# Swapping side chains on a minibinder for a Sporocytophaga SRPBCC protein

The target is an SRPBCC domain-containing protein from Sporocytophaga.

Target sequence: MAKTKIIGETKDAGFQFGLRKTFNIPYEEVWDFMFSANGLKLWLGLLANELAEKEYYKTKEGTEGEIRLIKEHSHIRLTWKKKGWDNVSQLQVRIISNNGKTVISFHHDHLLDGDQRSEMDVHWNRVMEKISKELENKS

Starting binder: QEFDFFAEQDFDGKSEEAVLRAFERGFAQADPSFRRLLAAAKGKSREAAEELWEDFEDELYKANPGPEADYFYYYFGDAFREFLRSQ

In silico complex, binder last:
Amino acid sequence: MAKTKIIGETKDAGFQFGLRKTFNIPYEEVWDFMFSANGLKLWLGLLANELAEKEYYKTKEGTEGEIRLIKEHSHIRLTWKKKGWDNVSQLQVRIISNNGKTVISFHHDHLLDGDQRSEMDVHWNRVMEKISKELENKS
Amino acid sequence: QEFDFFAEQDFDGKSEEAVLRAFERGFAQADPSFRRLLAAAKGKSREAAEELWEDFEDELYKANPGPEADYFYYYFGDAFREFLRSQ
Repeated sequence: MAKTKIIGETKDAGFQFGLRKTFNIPYEEVWDFMFSANGLKLWLGLLANELAEKEYYKTKEGTEGEIRLIKEHSHIRLTWKKKGWDNVSQLQVRIISNNGKTVISFHHDHLLDGDQRSEMDVHWNRVMEKISKELENKS
Repeated sequence: QEFDFFAEQDFDGKSEEAVLRAFERGFAQADPSFRRLLAAAKGKSREAAEELWEDFEDELYKANPGPEADYFYYYFGDAFREFLRSQ
């Protein structure tokens, strides 16, 4: 089999994108922000209702899916269908304690192709930039 | 697995030796955990296997909070999906 060098392509998970950033901010503060109304607006979108495990969600921006798992003070996993997509992807957001610092990690799996991966690469980098401004400016 | 999938990882500025050591330490912790996962998941339903994967994933990130864990997440994830297909 010829080796494939398409960025993000994996054997069975479709296309994938990952992004992490470390903050010199206490874990609980990062967790509370990410799951606050303001934080959720930045990385997920405007929600009419609180997130609930096993529940359908739809944002005002048109993103929709199912909340698959919420593990308090660890991670959330949800399906993700962006407005206009014909496919469903999976997003996982994990908050990690590392040497007194806190990591935000995004994993976006089951993307349809390289175009969706490139779109989400731009999207998540912009989201992380906004999160950084909120978290680091509040220090 | 190809490291160029992870070119955006937080290894920028680290020596090649430091990166190698991080992966060596991470694999030494993750591999036995993954072998326990495979043993526990043998013959289980898809739902039970998914719960066991969650336990492995939690252990992985607790033991390896650095960027090498993201590599292992995908590496062992692929291996686990293959294992489930083969049984």

All structures and effects on binding here are computational predictions, not measurements.

## 1. Arg81Pro and Glu82Met

Do Arg81Pro and Glu82Met make this a better or a worse binder? Neither; predicted binding stays comparable, so the starting design remains the running best. In the binder's third helix, Arg81 stops packing on the target's Asp12, but Glu82's like charge near that aspartate also disappears. The pose shifts, and loss and relief may cancel.

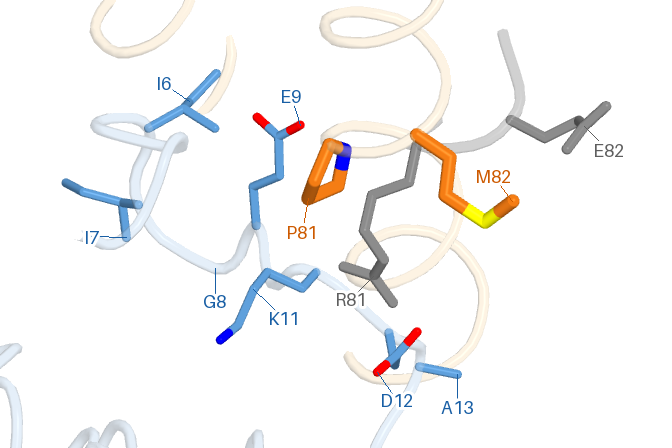
Arg81Pro and Glu82Met near the target's Lys11, Asp12 and Ala13, with old side chains gray, new ones orange and target residues blue. In every panel, a dashed line is a polar contact in that particular model; the text counts only contacts that most of the models share.

## 2. Asp58His and Gly66Tyr

Suppose Asp58His and Gly66Tyr are introduced: what happens to binding? It is predicted to weaken sharply, and the mutant finds no reliable placement. Asp58, in the second helix, had formed salt bridges with the target's Lys71 and Arg94, while Gly66's backbone hydrogen-bonded to target Arg20. Losing the acid or crowding the glycine's loop could be responsible.

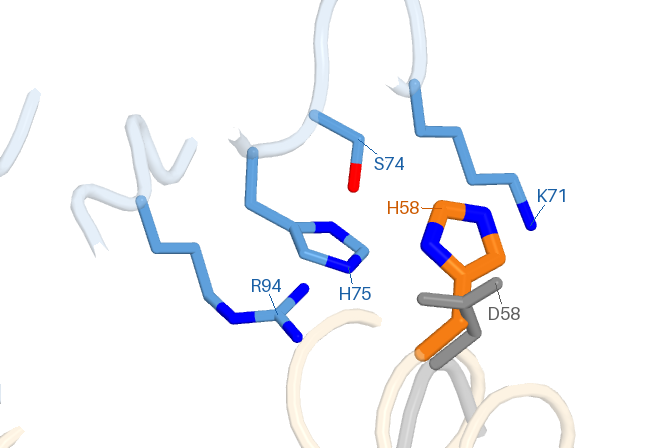
Asp58His, laid onto the earlier pose, near the target's Lys71 and Arg94.

## 3. Asp4Glu and Pro65Glu

Which binds more tightly, the mutant with Asp4Glu and Pro65Glu or the running best? The running best, by a wide predicted margin. Binder position 4 makes no lasting contact either way. Glu65 keeps proline's contacts with the target's Arg20 and Asn98 and adds a hydrogen bond to Asn99. The binder's Asp70 loses its salt bridge to target Arg20, but the contacts hardly explain so large a drop.

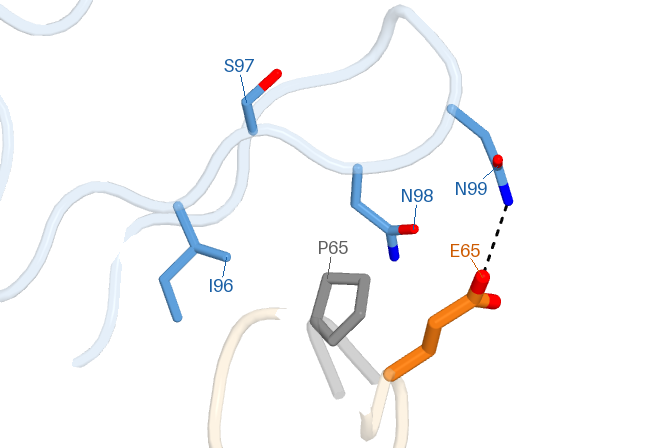
Pro65Glu beside the target's Asn98 and Asn99.

## 4. Phe5Leu and Leu20Arg

True or false: the mutant with Phe5Leu and Leu20Arg binds about as well as the running best? True, as modelled. Neither original residue holds the target steadily. Leu5, in the binder's opening loop, only grazes target Arg117, and the new arginine in the first helix finds no steady partner.

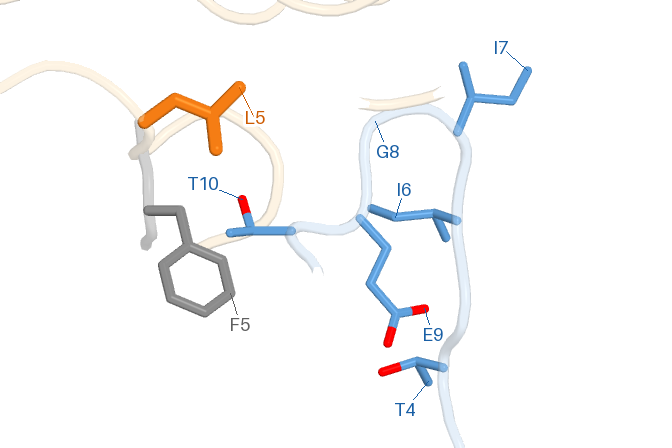
Phe5Leu with the target's Ile6, Ile7 and Gly8.

## 5. Phe5Trp and Asp10Leu

Will Phe5Trp and Asp10Leu let the binder engage more strongly? No, about as strongly in the prediction. The larger ring packs on the target's Phe17 and Gly18, while Leu10 gives up faint contacts with target Arg20 and Thr22. The binder's Asp58 also loses its salt bridge to target Arg94, perhaps offsetting the new packing.

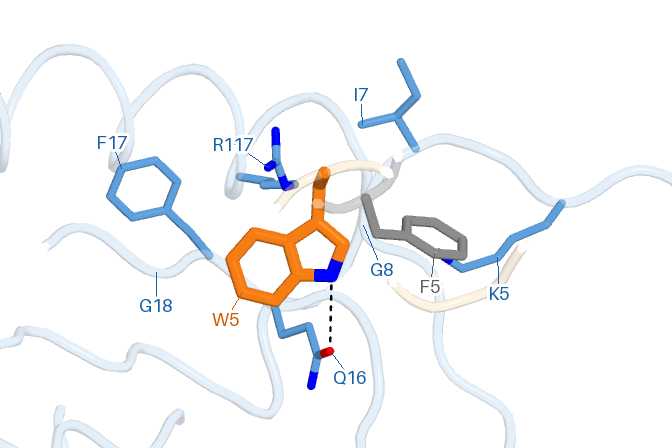
Phe5Trp beside the target's Phe17 and Gly18.

## 6. Asp4Tyr and Arg85Pro

How do Asp4Tyr and Arg85Pro affect binding? The computed effect is neutral. The pose shifts, with Tyr4 just brushing target Arg117. Near the binder's end, proline removes both Arg85's salt bridge to target Asp12 and its like-charge approach to Lys11, plausibly an even trade.

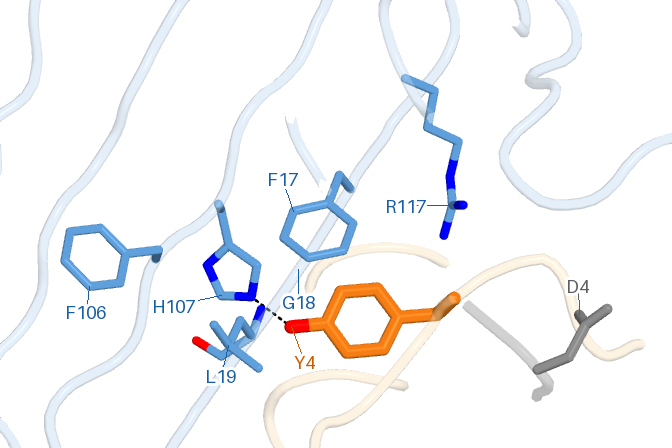
Asp4Tyr, with the old binder laid onto the new pose, near the target's Phe17 and Arg117.

## 7. Tyr61Gln and Pro65His

Is the binder better or worse with Tyr61Gln and Pro65His? Worse, by prediction. Tyr61, in the second helix, lay against the target's Arg94 and Ile96. In a shifted pose, glutamine keeps the Arg94 contact and hydrogen-bonds to target Arg20, but leaves Ile96. Binder residues 65 and 66 both lose their backbone bonds to Arg20. Either the missing ring or the altered loop may matter.

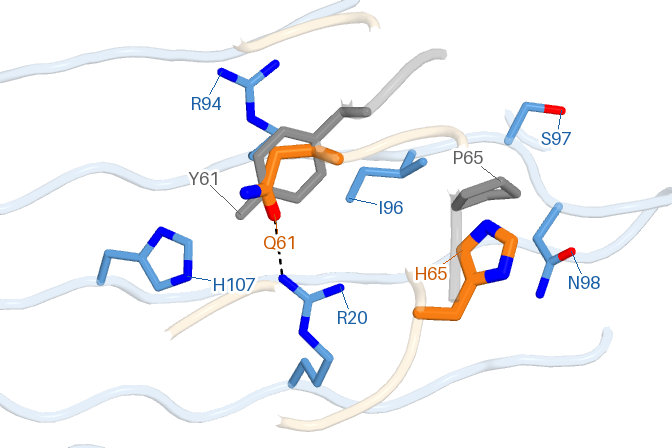
Tyr61Gln and Pro65His with the target's Arg20, Arg94, Ile96 and Asn98.

## 8. Glu57Thr and Arg81Tyr

Suppose the binder takes Glu57Thr and Arg81Tyr: what follows? Binding is expected to improve, and this mutant becomes the running best. Thr57, in the second helix, trades salt bridges with the target's Arg77 and Arg94, plus a bond to Gln92, for a hydrogen bond to Arg77. Where Arg81 packed only on target Asp12, tyrosine also covers Ala13 and His110 and hydrogen-bonds to Gln90.

The pose shifts, bringing the binder's opening loop against the target while its residues 65 and 66 release target Arg20. Broader packing may outweigh the lost charge pairs, though neither swap can be credited alone.

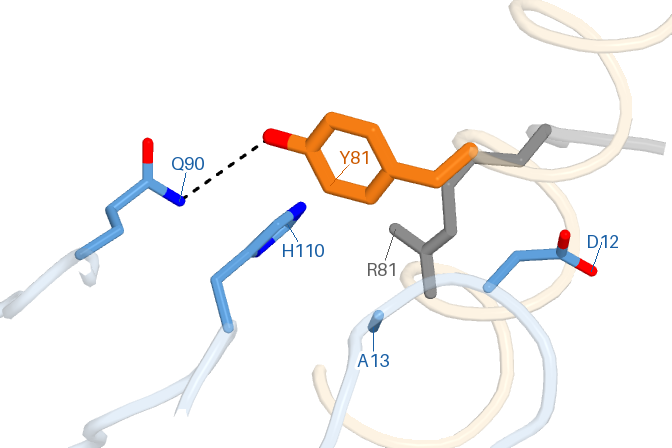
Arg81Tyr among the target's Asp12, Ala13, Gln90 and His110.

## 9. Phe5Gln and Pro65Leu

Which holds the target more tightly, the mutant with Phe5Gln and Pro65Leu or the running best? Neither; the predictions look equivalent. Phe5 now packs on the target's Phe17 and His107 and makes a backbone bond to Arg117, whereas glutamine makes only glancing contacts. Leu65 still packs on target Asn98, and the binder's backbone bonds to Arg20 return, possibly compensating.

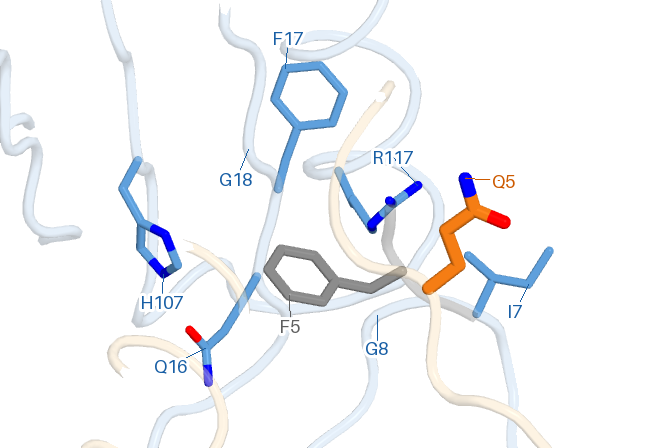
Phe5Gln near the target's Phe17, His107 and Arg117.

## 10. Asp58Glu and Tyr61Gln

True or false: Asp58Glu with Tyr61Gln leaves binding about the same? False; predicted binding is much worse. The longer acid keeps its salt bridge to target Lys71 but loses Arg94, and the binder's Tyr74 loses a backbone bond to target Gln16. Gln61 still touches the target's Arg94 and Ile96. Both mutants carrying it fare poorly, however, suggesting that a flexible amide replaces the flat ring badly.

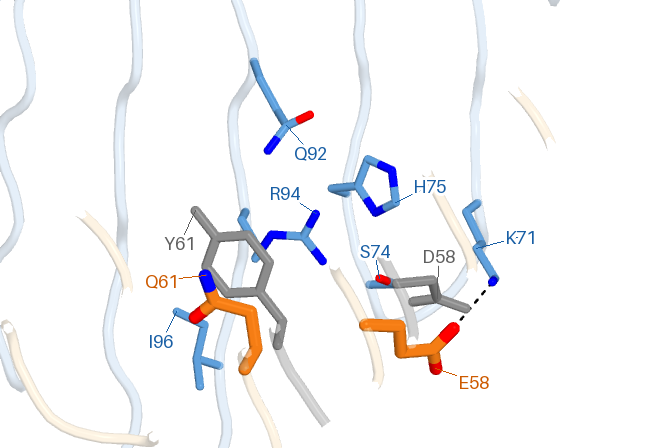
Asp58Glu and Tyr61Gln with the target's Lys71, Arg94 and Ile96.

## 11. Tyr74Ala and Tyr81Arg

Will Tyr74Ala and Tyr81Arg strengthen the binder's grip? No, the modelled grip is about the same. In the third helix, Ala74 keeps a backbone bond to target Gln16 but drops tyrosine's contacts with Glu9, Thr10 and His107. Arg81 retains only the packing on target His110. Gly66 regains its bond to target Arg20, yet the contacts do not explain why losing both rings costs so little.

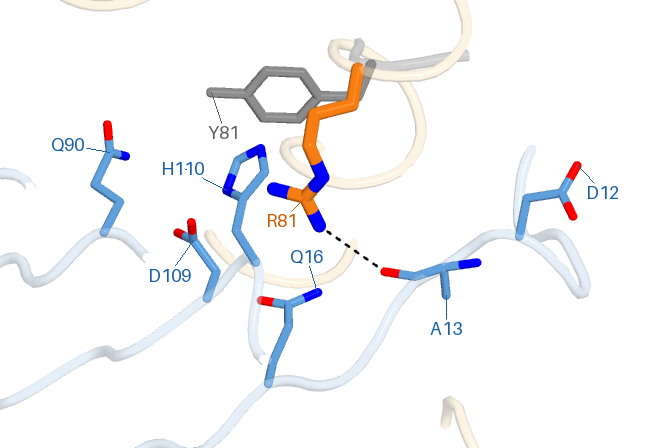
Tyr81Arg near the target's Asp12, Gln90 and His110.

## 12. Tyr73Ser and Tyr74Asn

What is the effect of Tyr73Ser with Tyr74Asn? It is strongly unfavourable in the prediction, leaving no dependable bound pose. Tyr73 had packed on the target's Gln92 and His107, and Tyr74 on Thr10, Gln16 and His107. Since alanine was tolerated at 74, suspicion falls on losing Tyr73 or both neighbouring rings together, although asparagine could itself be harmful.

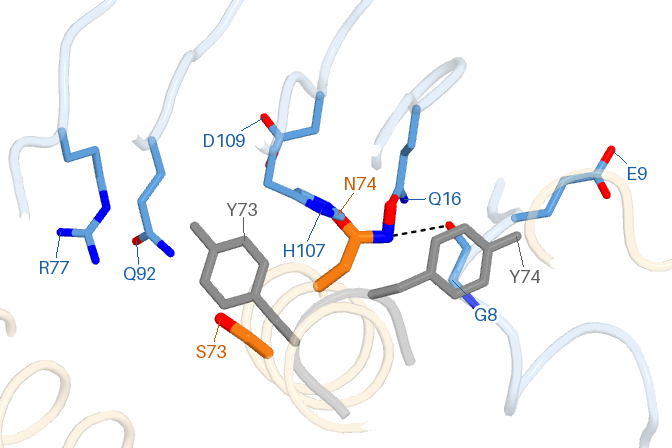
Tyr73Ser and Tyr74Asn with the target's Gln16, Gln92 and His107.

## 13. Gln9Tyr and Tyr61Phe

Do Gln9Tyr and Tyr61Phe give a better or a worse binder? Neither; computed binding is comparable. Tyr9 loses glutamine's hold on the target's Gly18 and Leu19, while the shifted pose restores the binder's backbone bonds to Arg20. Phe61 leaves target Ile96 but stays on Arg94. Set beside the glutamine mutants, this suggests that the ring matters more than its hydroxyl.

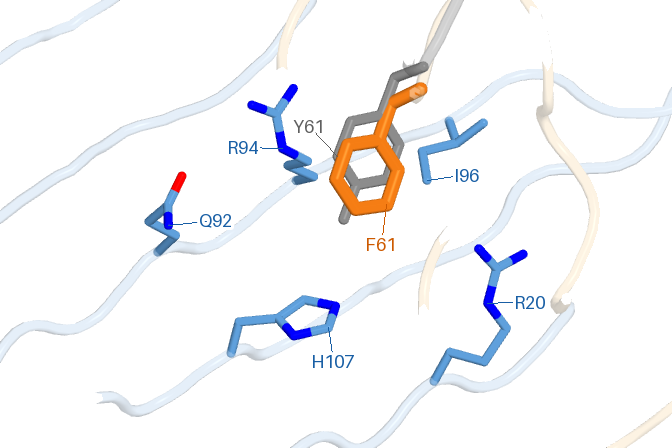
Tyr61Phe beside the target's Arg94 and Ile96.

## 14. Phe6Asn and Glu50Ala

Suppose Phe6Asn and Glu50Ala go in: how does binding respond? It is predicted to weaken. Phe6 had packed on target Gly18, whose lack of a side chain leaves room for a ring. Asparagine loses that contact, and the binder's Phe5 and Gln9 lose contacts too. Glu50 had only brushed target Arg68, making the opening loop the likelier cause, though binder Asp58 also loses its salt bridge to target Arg94.

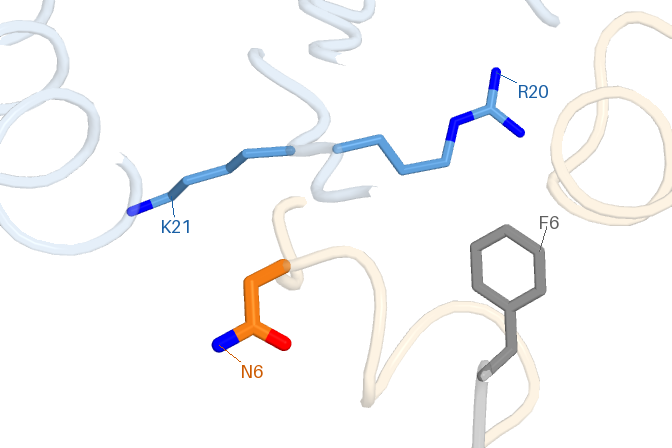
Phe6Asn, with the old binder laid onto the new pose, and the target's Arg20 and Lys21.

## 15. Glu54Asp and Glu82Arg

Which binds more tightly, the mutant with Glu54Asp and Glu82Arg or the running best? The mutant, by prediction, so both swaps carry forward. The shorter Asp54 keeps its contacts with the target's Leu69, His75 and Arg77 and adds packing on the last two. Arg82 turns a like-charge encounter with target Asp12 into a salt bridge.

Along the second helix, Glu50, Glu51 and Asp55 gain salt bridges to the target's Arg77, Lys54 and Lys71 respectively, while binder Asp58 loses its own. Better charge matching at both sites is a plausible explanation.

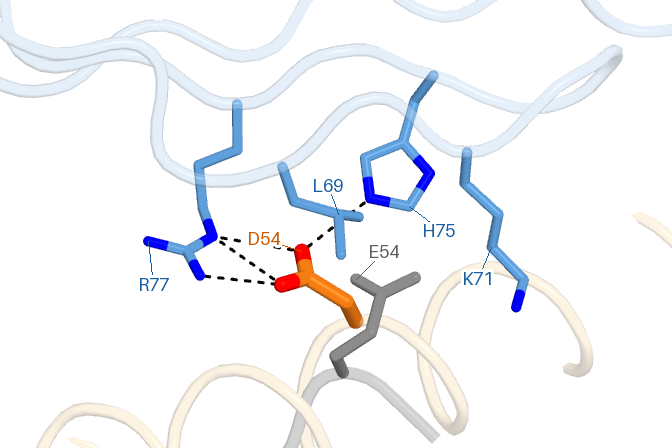
Glu54Asp among the target's Leu69, His75 and Arg77.

## 16. Asp58Trp and Gly77Leu

True or false: the mutant with Asp58Trp and Gly77Leu binds about as well as the running best? False; it is predicted to bind better and becomes the running best. Trp58 gives up aspartate's hydrogen bond to target Ser74 but still packs on Lys71, whose long carbon chain suits a broad ring. The acid may be dispensable now that binder Asp55 pairs with that lysine.

In the third helix, Gly77 scarcely reached target Ala13, whereas leucine packs on Ala13 and Asp109. It probably fills a gap and may steady the helix, but the two swaps' shares are unknown.

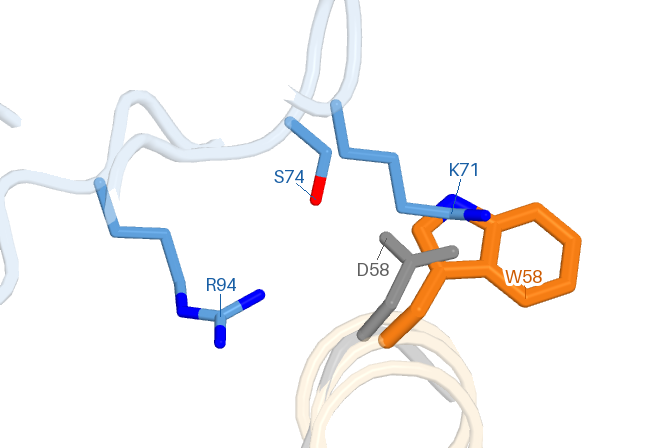
Asp58Trp with the target's Lys71, Ser74 and Arg94.

## 17. Ala7Ile and Glu8Val

Will Ala7Ile and Glu8Val tighten the interaction? No, it is expected to stay about as strong. Ile7 merely skims the target's Gly18, Leu19 and Arg117, while Val8 loses a faint contact with Leu19. These loop positions seem too peripheral for hydrophobic side chains to help.

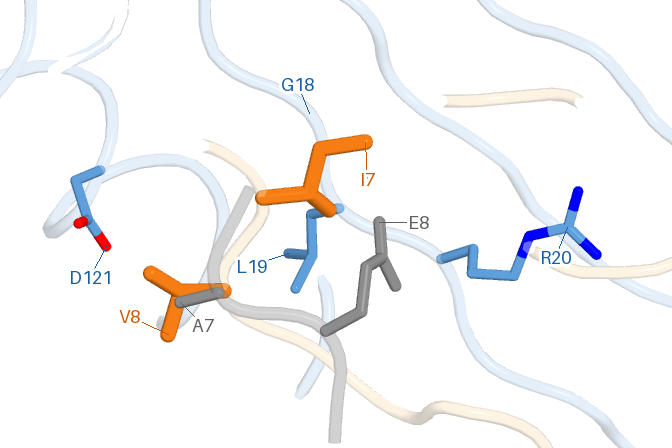
Ala7Ile and Glu8Val near the target's Gly18 and Leu19.

## 18. Phe6Ser and Glu8Val

How do Phe6Ser and Glu8Val affect binding? Predicted binding suffers badly, and no convincing pose emerges. Phe6 had rested on the target's Gly18 and His107, a surface that small, polar serine is unlikely to cover. Glu8Val was tolerated in the previous mutant, which points to the lost phenylalanine.

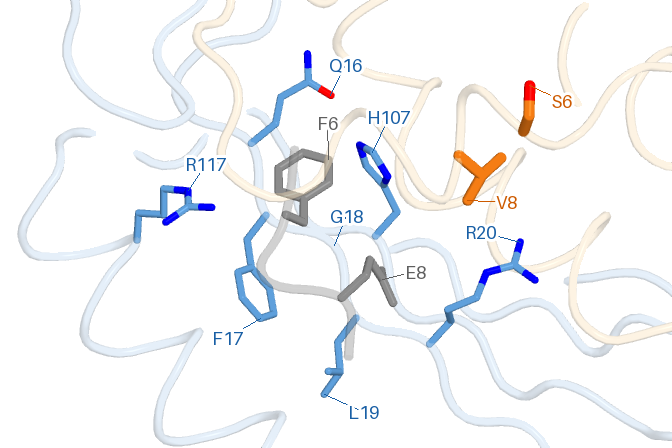
Phe6Ser and Glu8Val, laid onto the earlier pose, with the target's Gly18, Leu19 and His107.

## 19. Phe6Met and Ala7Val

Is the binder better or worse with Phe6Met and Ala7Val? Neither; it stays comparable in the prediction. Met6 replaces the ring's packing with light touches on the target's Gly18 and Arg117, and Val7 just reaches Gly18. Given the asparagine and serine mutants, hydrophobic bulk seems important at binder position 6, though these sparse contacts do not show why.

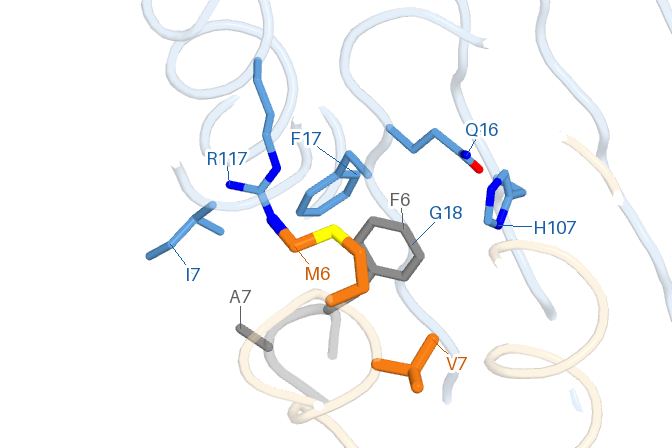
Phe6Met and Ala7Val near the target's Gly18, His107 and Arg117.

## What this target wants from a binder

The best design overall is mutant 16, carrying Glu54Asp, Glu57Thr, Asp58Trp, Gly77Leu, Arg81Tyr and Glu82Arg. Its interface is confidently modelled, and its predicted binding is far better than the starting design's.

Final binder: QEFDFFAEQDFDGKSEEAVLRAFERGFAQADPSFRRLLAAAKGKSREAAEELWDDFTWELYKANPGPEADYFYYYFLDAFYRFLRSQ

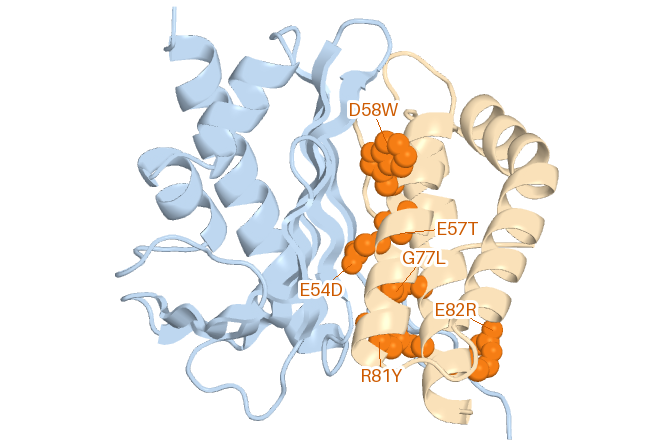
The final complex, with the target pale blue, the binder pale orange and side chains that differ from the start as orange spheres.

The predictions favor acids at binder positions 50, 51, 54 and 55, facing the target's Lys54, Arg68, Lys71 and Arg77, and at 70, facing target Arg20. Opposite target Asp12, they favor arginine over glutamate at binder position 82.

Between these charges, they favor packing: a large hydrophobic residue at binder position 6 over target Gly18, an aromatic ring at 61 on target Arg94, and Tyr73 against target Gln92 and His107. Thr57 with Tyr81, and Trp58 with Leu77, are supported as pairs, although Tyr81 can be given up alongside Tyr74 with little predicted change.

The predictions disfavor small polar residues at binder position 6, glutamine at 61, and small polar replacements for Tyr73 and Tyr74 together. Histidine or glutamate at 58 or 65, and tyrosine at 66, also appear only in poorer mutants, though always with a second swap. The changes tried at binder positions 5, 7, 8 and 9 bring no predicted gain.